Researcher: The target is single-stranded DNA-binding protein from Actinomycetes: MSGETTTTVVGNLTDDPELHHTPVGPVVSFTVATAARVLDRASGEWKDGDPLFLRCSLWHTPAEHAAASLHRGARVIVTGRLRQRSFETPGGEKRTVIELAADEVGASLRFAPTRVRLPLRDASDGVTPASA

The starting antibody Fv, with its heavy (HC) and light (LC) chains each numbered sequentially, is: VH: EVQLQESGPSLVKPSQTLSLTCSVTGDSVTSKTWSWIRKFPGNKLEYMGYIDYDGNTDYHPSLKSRISITRDTSKNQYYLQLNSVTTEDTATYYCASGTGKVWGAGTTVTVSS VL: DIVLTQSPATLSVTPGDSVSLSCRASQSISFLLHWYQQKSHESPRLLIKYAENLLSGIPSRFSGSGSGTDFTLSINSVETEDFGMYFCQQVSTSPKTFGGGTKLEIK

This is the structural model for those sequences.
């Protein structure tokens, strides 16, 4: 069943992620701003192009982790499937939006380090992490 | 910088409709989720509901039959309407961003004959 | 609805004391708990989101811990500007609910 456009986008969050709870599970929404480098043919130099803004959604347990881990300005790598949604405003204007149904979201390490947190979740096993 | 300001009546009679406005500056009313929260006498807080960037709403179940949250993109405002108020709706009403990072100053509404 | 029980209802301390405020949920909410401060005549101020994540601009003397049903807000060396009300909020299940609050007051 191919036909979906799978893509990877890299960029910065425009605001904090928004976590919502629905009957089918948690979902997080966020917008990624990215700018492509374009060649300026007159100068021969690369420069920033116009920004692209892409609304992303991520479901279930990863949504809760993203909401707790990411903030406005965080640089992220998002993979997922592009979806187009069309609708009509109350005034009769047709609108088309492009959204990314995310499969994975990761922090970009290009410009800053990050800390990886080890899971410490199984209260039934009673394990206390060793002092680092 | 995002700022929120509530406006509306300070006194409403029982059985009437409470209507409040939140004016948003520094961001678009369509860019994120916006909520209404109220604080009763005695310091009890209640999350009333929200409107998201798509215009979808979710409401506290106890209010669902009489609450409406709407927005006006041309004025950059969102609204609370609460029908059939009683004295138990006397509270300070706040608008807030969906993450709870930004709050308005609050407006006190008394429901009394 | 998920009930959050905050204790104690009132906590009287001297500036410089270290304190812990408790919030207990009626069922597991994982790490999905926020802490707010509200001083007299002010709006609530978000201090900590998702149990332990301190918001930018909040002094490092504030910290949060816990998961599941038991959560703690800690203030190391209370300062005079810290007196006021503290609320927890669960964001795990609709409707979102708040605790009844803890009043932090000068002894």
């Amino acid at each position: 069943m191919s036909g979906e456009t799978t893509t990877t986008v890299v960029g910065n969050l425009t605001d904090d992620p928004e976590l919502h709870h629905t009957p089918v599970g948690p979902v997080v929404s966020f917008t990624v701003a990215t700018a492509a480098r374009v060649l300026d043919r007159a100068s021969g130099e690369w420069k920033d192009g116009d920004p692209l803004f892409l609304r992303c959604s991520l479901w279930h347990t990863p949504a809760e982790h993203a909401a707790a881990s990411l903030h406005r300005g965080a640089r992220v790598i998002v993979t997922g499937r592009l979806r187009q949604r069309s609708f009509e405003t109350p005034g009769g204007e047709k609108r088309t939006v492009i959204e990314l149904a995310a499969d994975e979201v990761g922090a970009s390490l290009r410009f800053a380090p990050t800390r990886v947190r080890l899971p410490l979740r199984d209260a039934s096993d009673g394990v206390t992490p060793a002092s680092a | 910088e995002v700022q929120l300001q509530e406006s509306g009546p300070s006194l409403v009679k029982p059985s009437q409709t409470l209507s409040l406005t939140c004016s948003v500056t520094g961001d678009s009313v369509t860019s994120k989720t916006w909520s209404w929260i109220r604080k009763f006498p005695g310091n009890k807080l209640e999350y009333m509901g929200y409107i998201d960037y798509d215009g979808n709403t979710d409401y506290h179940p106890s209010l669902k039959s009489r609450i409406s949250i709407t927005r006006d993109t041309s004025k950059n405002q969102y609204y609370l309407q609460l029908n059939s108020v009683t004295t138990e709706d006397t509270a300070t009403y706040y608008c807030a961003s969906g993450t709870g990072k930004v709050w308005g100053a609050g407006t006190t509404v008394t429901v009394s004959s | 609805d998920i009930v959050l029980t905050q204790s104690p209802a009132t906590l009287s301390v001297t500036p410089g004391d270290s304190v812990s405020l408790s919030c207990r949920a009626s069922q597991s909410i994982s790490f999905l708990l926020h802490w707010y401060q509200q001083k007299s005549h002010e709006s609530p101020r978000l201090l900590i989101k998702y149990a332990e994540n301190l918001l930018s601009g909040i002094p490092s003397r504030f910290s949060g811990s816990g998961s599941g049903t038991d959560f703690t807000l800690s203030i190391n060396s209370v300062e005079t500007e810290d007196f006021g009300m503290y609320f927890c909020q669960q964001v795990s299940t609709s409707p979102k609910t708040f605790g009844g609050g803890t009043k932090l007051e000068i002894k």

Modeller: All structures and binding effects here are predicted by computation, not measured in a laboratory.

Researcher: The first step pairs HC Lys32Arg with LC Leu32Arg. The lysine forms a salt bridge with target Asp15, and the leucine rests against target Glu64. What happens?

Modeller: Predicted affinity falls sharply, and no reliable pose emerges. Arginine could pair with either acid, so charge matching is apparently not enough. The starting design stays the baseline.

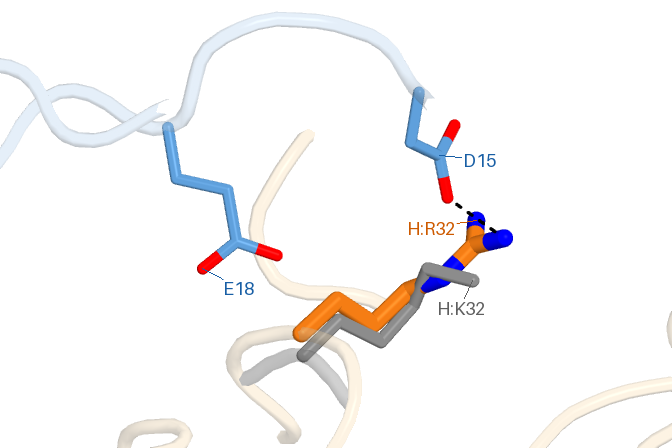
HC Lys32Arg near target Asp15 and Glu18, with the old side chain gray, the new one orange and target residues blue. Only one of the repeated predictions is pictured each time, with dashes for its possible hydrogen bonds; only those that persist from model to model count as bonds in the text.

Researcher: What about HC Ser31Ile with LC Phe31Asn? The serine grazes target Arg55, while the phenylalanine lies against target Glu64, His65 and Ala68.

Modeller: This variant is predicted to bind far more weakly, and its placement is uncertain. A small polar amide probably cannot cover that helix as the ring does, though the isoleucine may also be responsible.

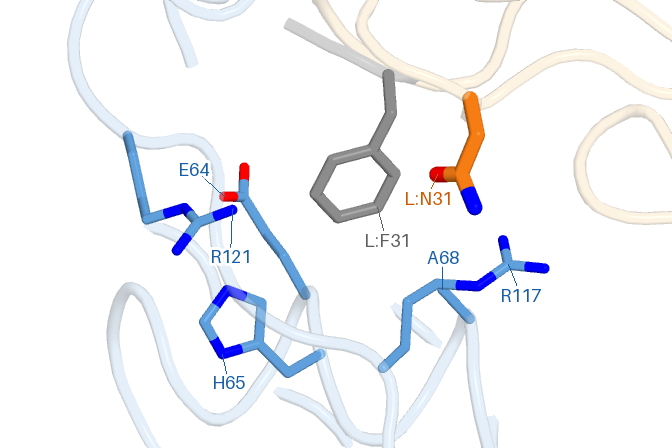
LC Phe31Asn with target Glu64, His65 and Ala68.

Researcher: Next come HC Lys32Tyr and HC Thr33Tyr. Lys32 pairs with target Asp15. Thr33 hydrogen-bonds to target Glu18 and His20 and packs against the latter.

Modeller: The pair is predicted to be strongly deleterious, with no dependable binding geometry. Tyrosine cannot form the salt bridge, and a large ring may not fit where threonine sits close against the target's strand.

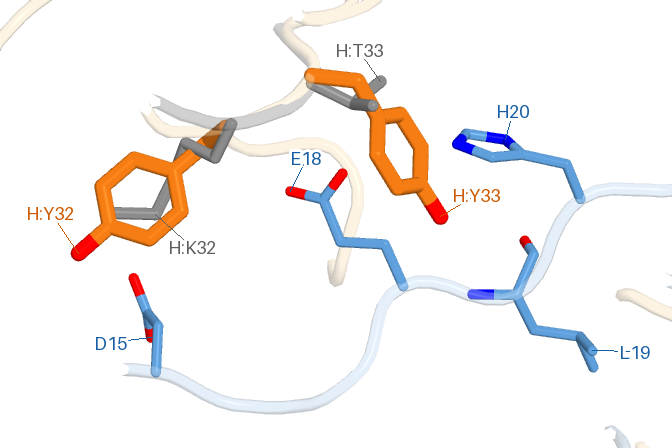
HC Lys32Tyr and Thr33Tyr, laid onto the baseline pose, with target Asp15, Glu18 and His20.

Researcher: And LC Phe31Tyr, Leu32Tyr and Tyr50Arg together? The original residues all touch the target's helix: Phe31 at Glu64, His65 and Ala68, Leu32 at Glu64, and Tyr50 at Ala67 and Ala68.

Modeller: It is expected to be a much weaker binder, and the complex is poorly defined. Extra bulk could crowd the helix, and two alanines offer arginine no charged partner. These effects cannot be separated.

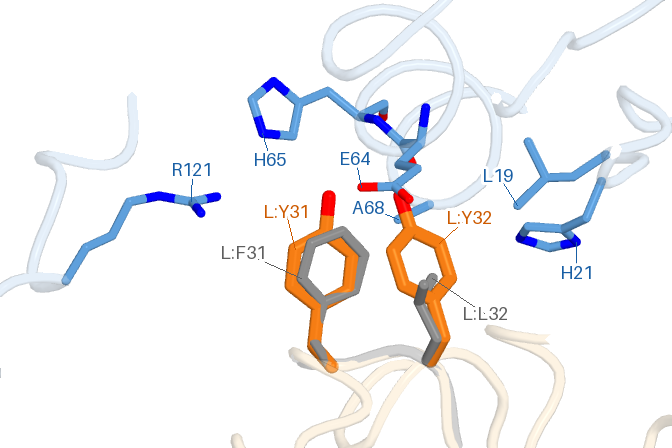
LC Phe31Tyr and Leu32Tyr, laid onto the baseline pose, with target Glu64, His65 and Ala68.

Researcher: How do LC Tyr50Ile and Glu52Asp fare? Tyr50 covers those target alanines, and Glu52 forms a salt bridge with target Arg117.

Modeller: Predicted affinity falls steeply, without a trustworthy pose. Isoleucine lacks the ring's broad face, and aspartate keeps the charge but may be too short to reach the arginine.

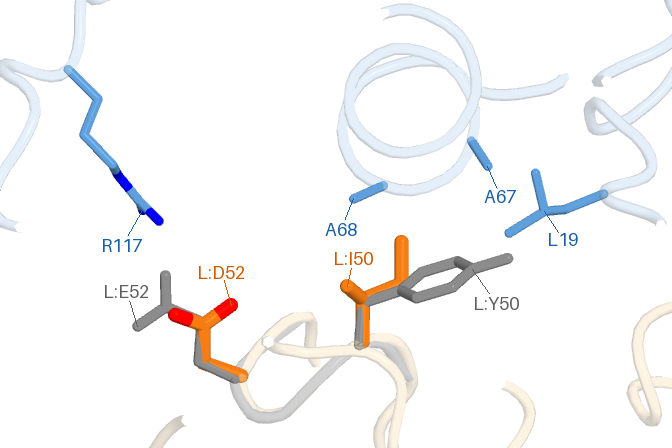
LC Tyr50Ile and Glu52Asp, laid onto the baseline pose, with target Ala67, Ala68 and Arg117.

Researcher: Now take HC Tyr53Arg, HC Thr99Ser and LC Phe31Asp. Tyr53 leans on target Arg55, Thr99 brushes target Asp16, Pro17 and Glu18, and Phe31 sits on the helix.

Modeller: The combination is predicted to bind much more weakly, and its position cannot be pinned down. Like charges may contribute: arginine would face target Arg55, and aspartate target Glu64. The baseline is still the starting design.

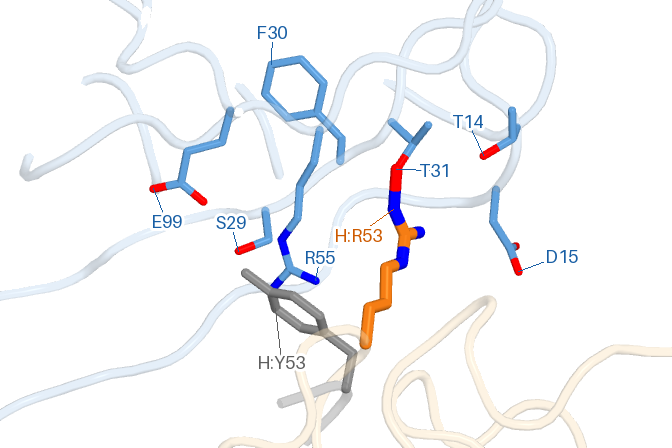
HC Tyr53Arg with target Ser29, Arg55 and Glu99.

Researcher: What of HC Gly98Phe with LC Lys96Tyr? Neither original residue has a steady target contact.

Modeller: Predicted affinity rises, and this becomes the baseline. HC Phe98 packs against target Glu18, Leu19 and His20, while LC Tyr96 lies against target His21 and hydrogen-bonds to its backbone. The pose shifts, bringing HC Tyr53 onto target Ser29 and LC Thr93 onto His21. Hydrogen bonds are lost from HC Thr33 to His20, LC Asn53 to Ala68 and LC Val91 to His21. Filling unused space along the strand plausibly outweighs those losses.

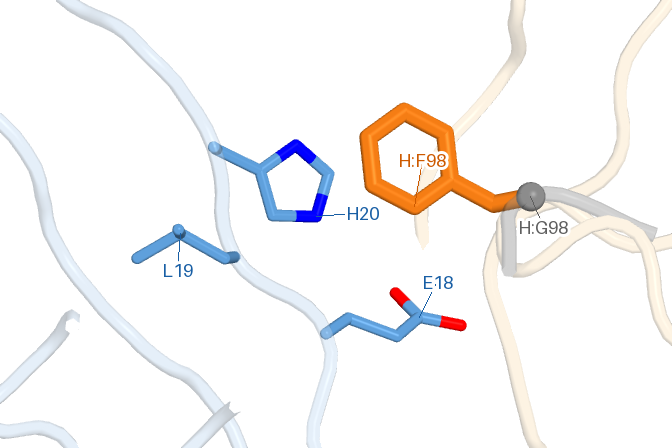
HC Gly98Phe with target Glu18, Leu19 and His20.

Researcher: Then LC Ser30Thr and Ser94Arg? Ser30 has no lasting contact, and Ser94 only skims target His21.

Modeller: They are predicted to be neutral, so neither is kept. Thr30 stays clear of the target. Arg94 hydrogen-bonds to the His21 backbone and LC Val91 regains its bond, but LC Tyr96 swaps its backbone bond for another to His21, and LC Thr93 loses contact. These exchanges seem to cancel.

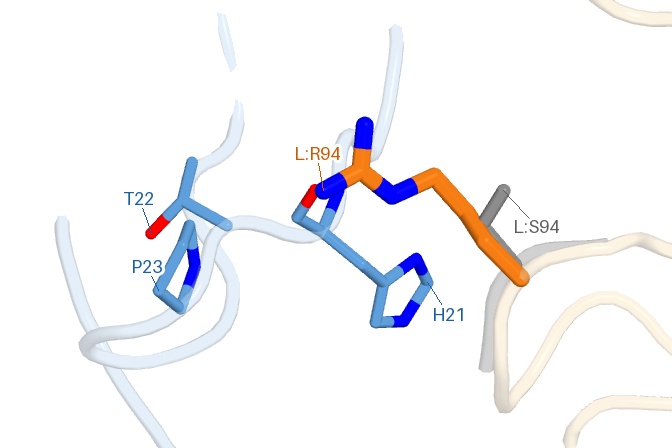
LC Ser94Arg with target His21, Thr22 and Pro23.

Researcher: Consider HC Thr33His with LC Val91Thr. Thr33 hydrogen-bonds to target Glu18 and packs against His20, while Val91 has no steady contact in this baseline.

Modeller: This is expected to be a far weaker binder, with no convincing pose. Histidine, like tyrosine earlier, may be too large at HC 33, although neither is tested alone.

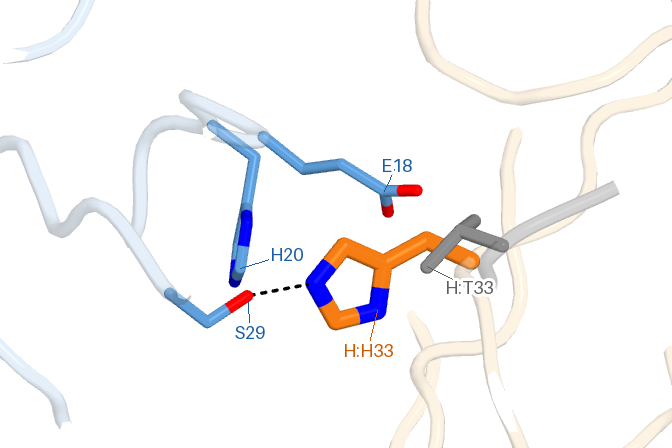
HC Thr33His with target Glu18, His20 and Ser29.

Researcher: What follows from HC Phe98Ser and LC Tyr96Val? Phe98 spans target Glu18 to His20, and Tyr96 holds target His21 through packing and a hydrogen bond.

Modeller: Predicted affinity falls a long way. Ser98 hardly reaches Glu18, and Val96 makes no steady contact. HC Thr33 and LC Asn53 recover their lost hydrogen bonds, but HC Tyr50 loses one to target His20 and LC Thr93 leaves His21. Reduced packing along the strand is the likely cost.

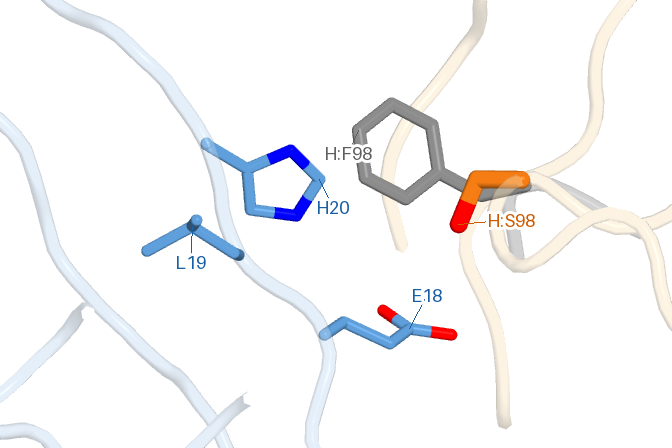
HC Phe98Ser with target Glu18, Leu19 and His20.

Researcher: And LC Leu32Ile with Glu52Tyr? Leu32 now touches target Leu19 and Glu64, and Glu52 pairs with target Arg117.

Modeller: They are predicted to be highly deleterious. The pose moves, and Ile32 keeps both contacts, but Tyr52 rests on target Pro129 instead of pairing with Arg117. The missing salt bridge is the more apparent suspect, though isoleucine's different shape could matter.

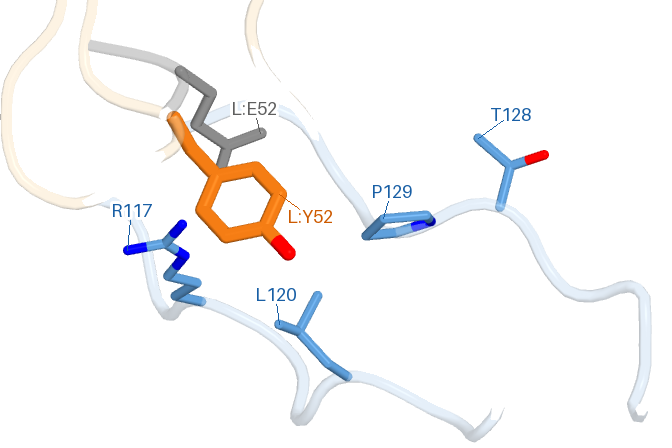
LC Glu52Tyr with target Arg117 and Pro129.

Researcher: Suppose LC Tyr96Val comes with LC Ser92Asn. Ser92 hydrogen-bonds through its backbone to target His21, the residue Tyr96 also holds.

Modeller: Predicted affinity is about unchanged, and the baseline stands. Asn92 keeps the backbone bond, which needs no particular side chain. Val96 and LC Thr93 lose contact with His21, while LC Asn53 regains its bond to target Ala68. Since valine is tolerated here, the earlier loss probably owes more to HC Phe98Ser.

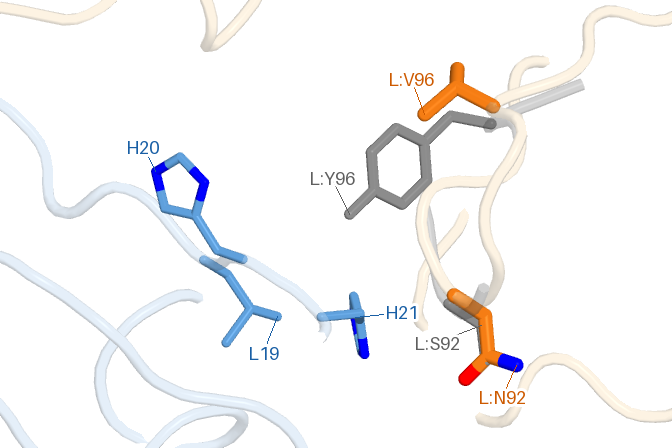
LC Ser92Asn and Tyr96Val with target Leu19, His20 and His21.

Researcher: What about HC Asp54Glu, HC Asp58Tyr and LC Tyr96His? Asp54 forms a salt bridge with target Arg85 but lies near the like-charged target Glu99. Asp58 has no steady contact, and Tyr96 sits against His21.

Modeller: This design is predicted to bind more tightly and becomes the baseline. Glu54 keeps both the bridge and the acidic neighbour, Tyr58 makes no steady contact, and His96 only grazes His21. HC Tyr53 leaves target Ser29, and LC Thr93 leaves His21. The contacts do not explain the gain.

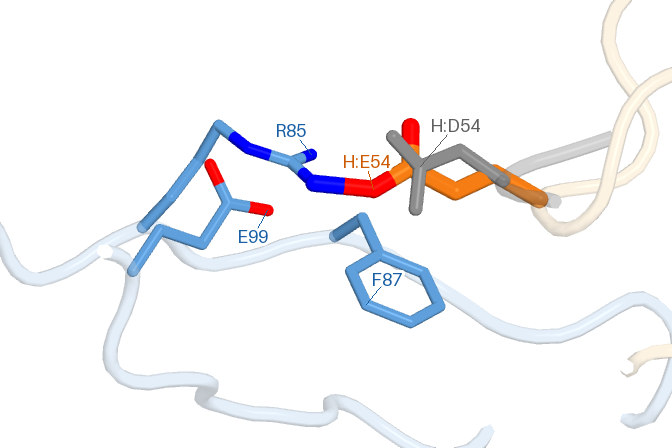
HC Asp54Glu with target Arg85, Phe87 and Glu99.

Researcher: And LC Val91Arg with Pro95Thr? In this baseline, Val91 again hydrogen-bonds through its backbone to target His21, while Pro95 has no steady contact.

Modeller: The pair is predicted to be beneficial and is carried forward. Arg91 keeps the backbone bond, and Thr95 stays off the target. No new contact accounts for the result, though replacing proline might let the loop settle differently.

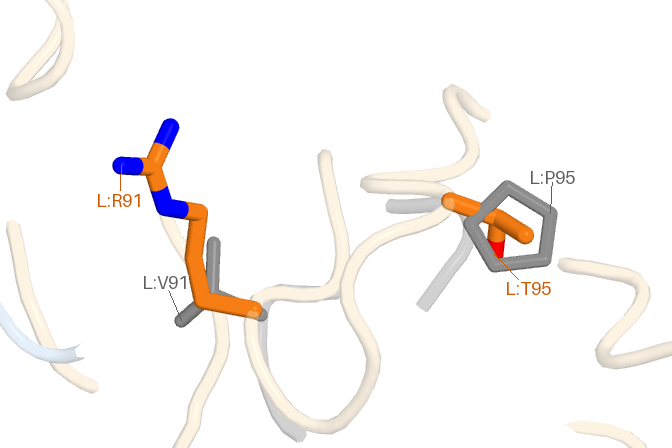
LC Val91Arg and Pro95Thr, with no target residue close enough to be drawn.

Researcher: Which design is best overall?

Modeller: That one, which is predicted to bind far more tightly than the start, with a confidently modelled interface. It carries HC Asp54Glu, Asp58Tyr and Gly98Phe, and LC Val91Arg, Pro95Thr and Lys96His.

Its sequence is: VH: EVQLQESGPSLVKPSQTLSLTCSVTGDSVTSKTWSWIRKFPGNKLEYMGYIDYEGNTYYHPSLKSRISITRDTSKNQYYLQLNSVTTEDTATYYCASFTGKVWGAGTTVTVSS VL: DIVLTQSPATLSVTPGDSVSLSCRASQSISFLLHWYQQKSHESPRLLIKYAENLLSGIPSRFSGSGSGTDFTLSINSVETEDFGMYFCQQRSTSTHTFGGGTKLEIK

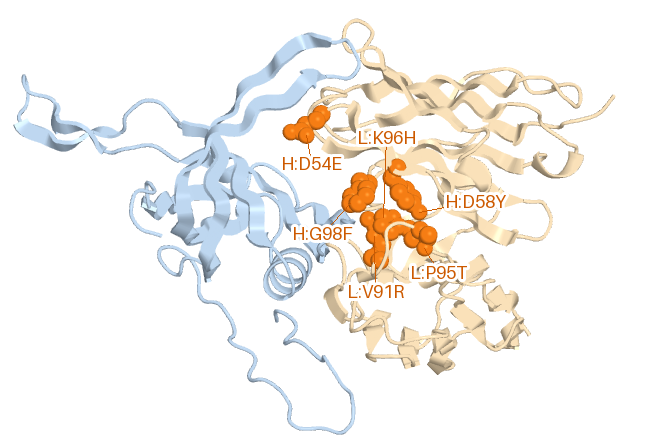
The final complex, with the target pale blue, the binder pale orange and side chains that differ from the start as orange spheres.

Researcher: What does this target want from a binder?

Modeller: The predictions favor close coverage of the target strand from Glu18 to His21: an aromatic ring at HC 98, a compact hydrogen-bonding threonine at HC 33, tyrosine at HC 50, and backbone bonds from LC 91 and 92. LC 96 need not be aromatic. On the target's helix, they favor LC Phe31, Leu32 and Tyr50.

Around these, they favor keeping HC Tyr53 against target Arg55, along with the salt bridges: HC Lys32 and Lys101 to target Asp15 and Asp16, an acid at HC 54 to target Arg85, and LC Glu52 to target Arg117.

Because substitutions come in groups, each preference is an inference. The predictions argue against rings at HC 33, a small residue at HC 98, polar or charged replacements on the helix, and shortening or removing the acid at LC 52.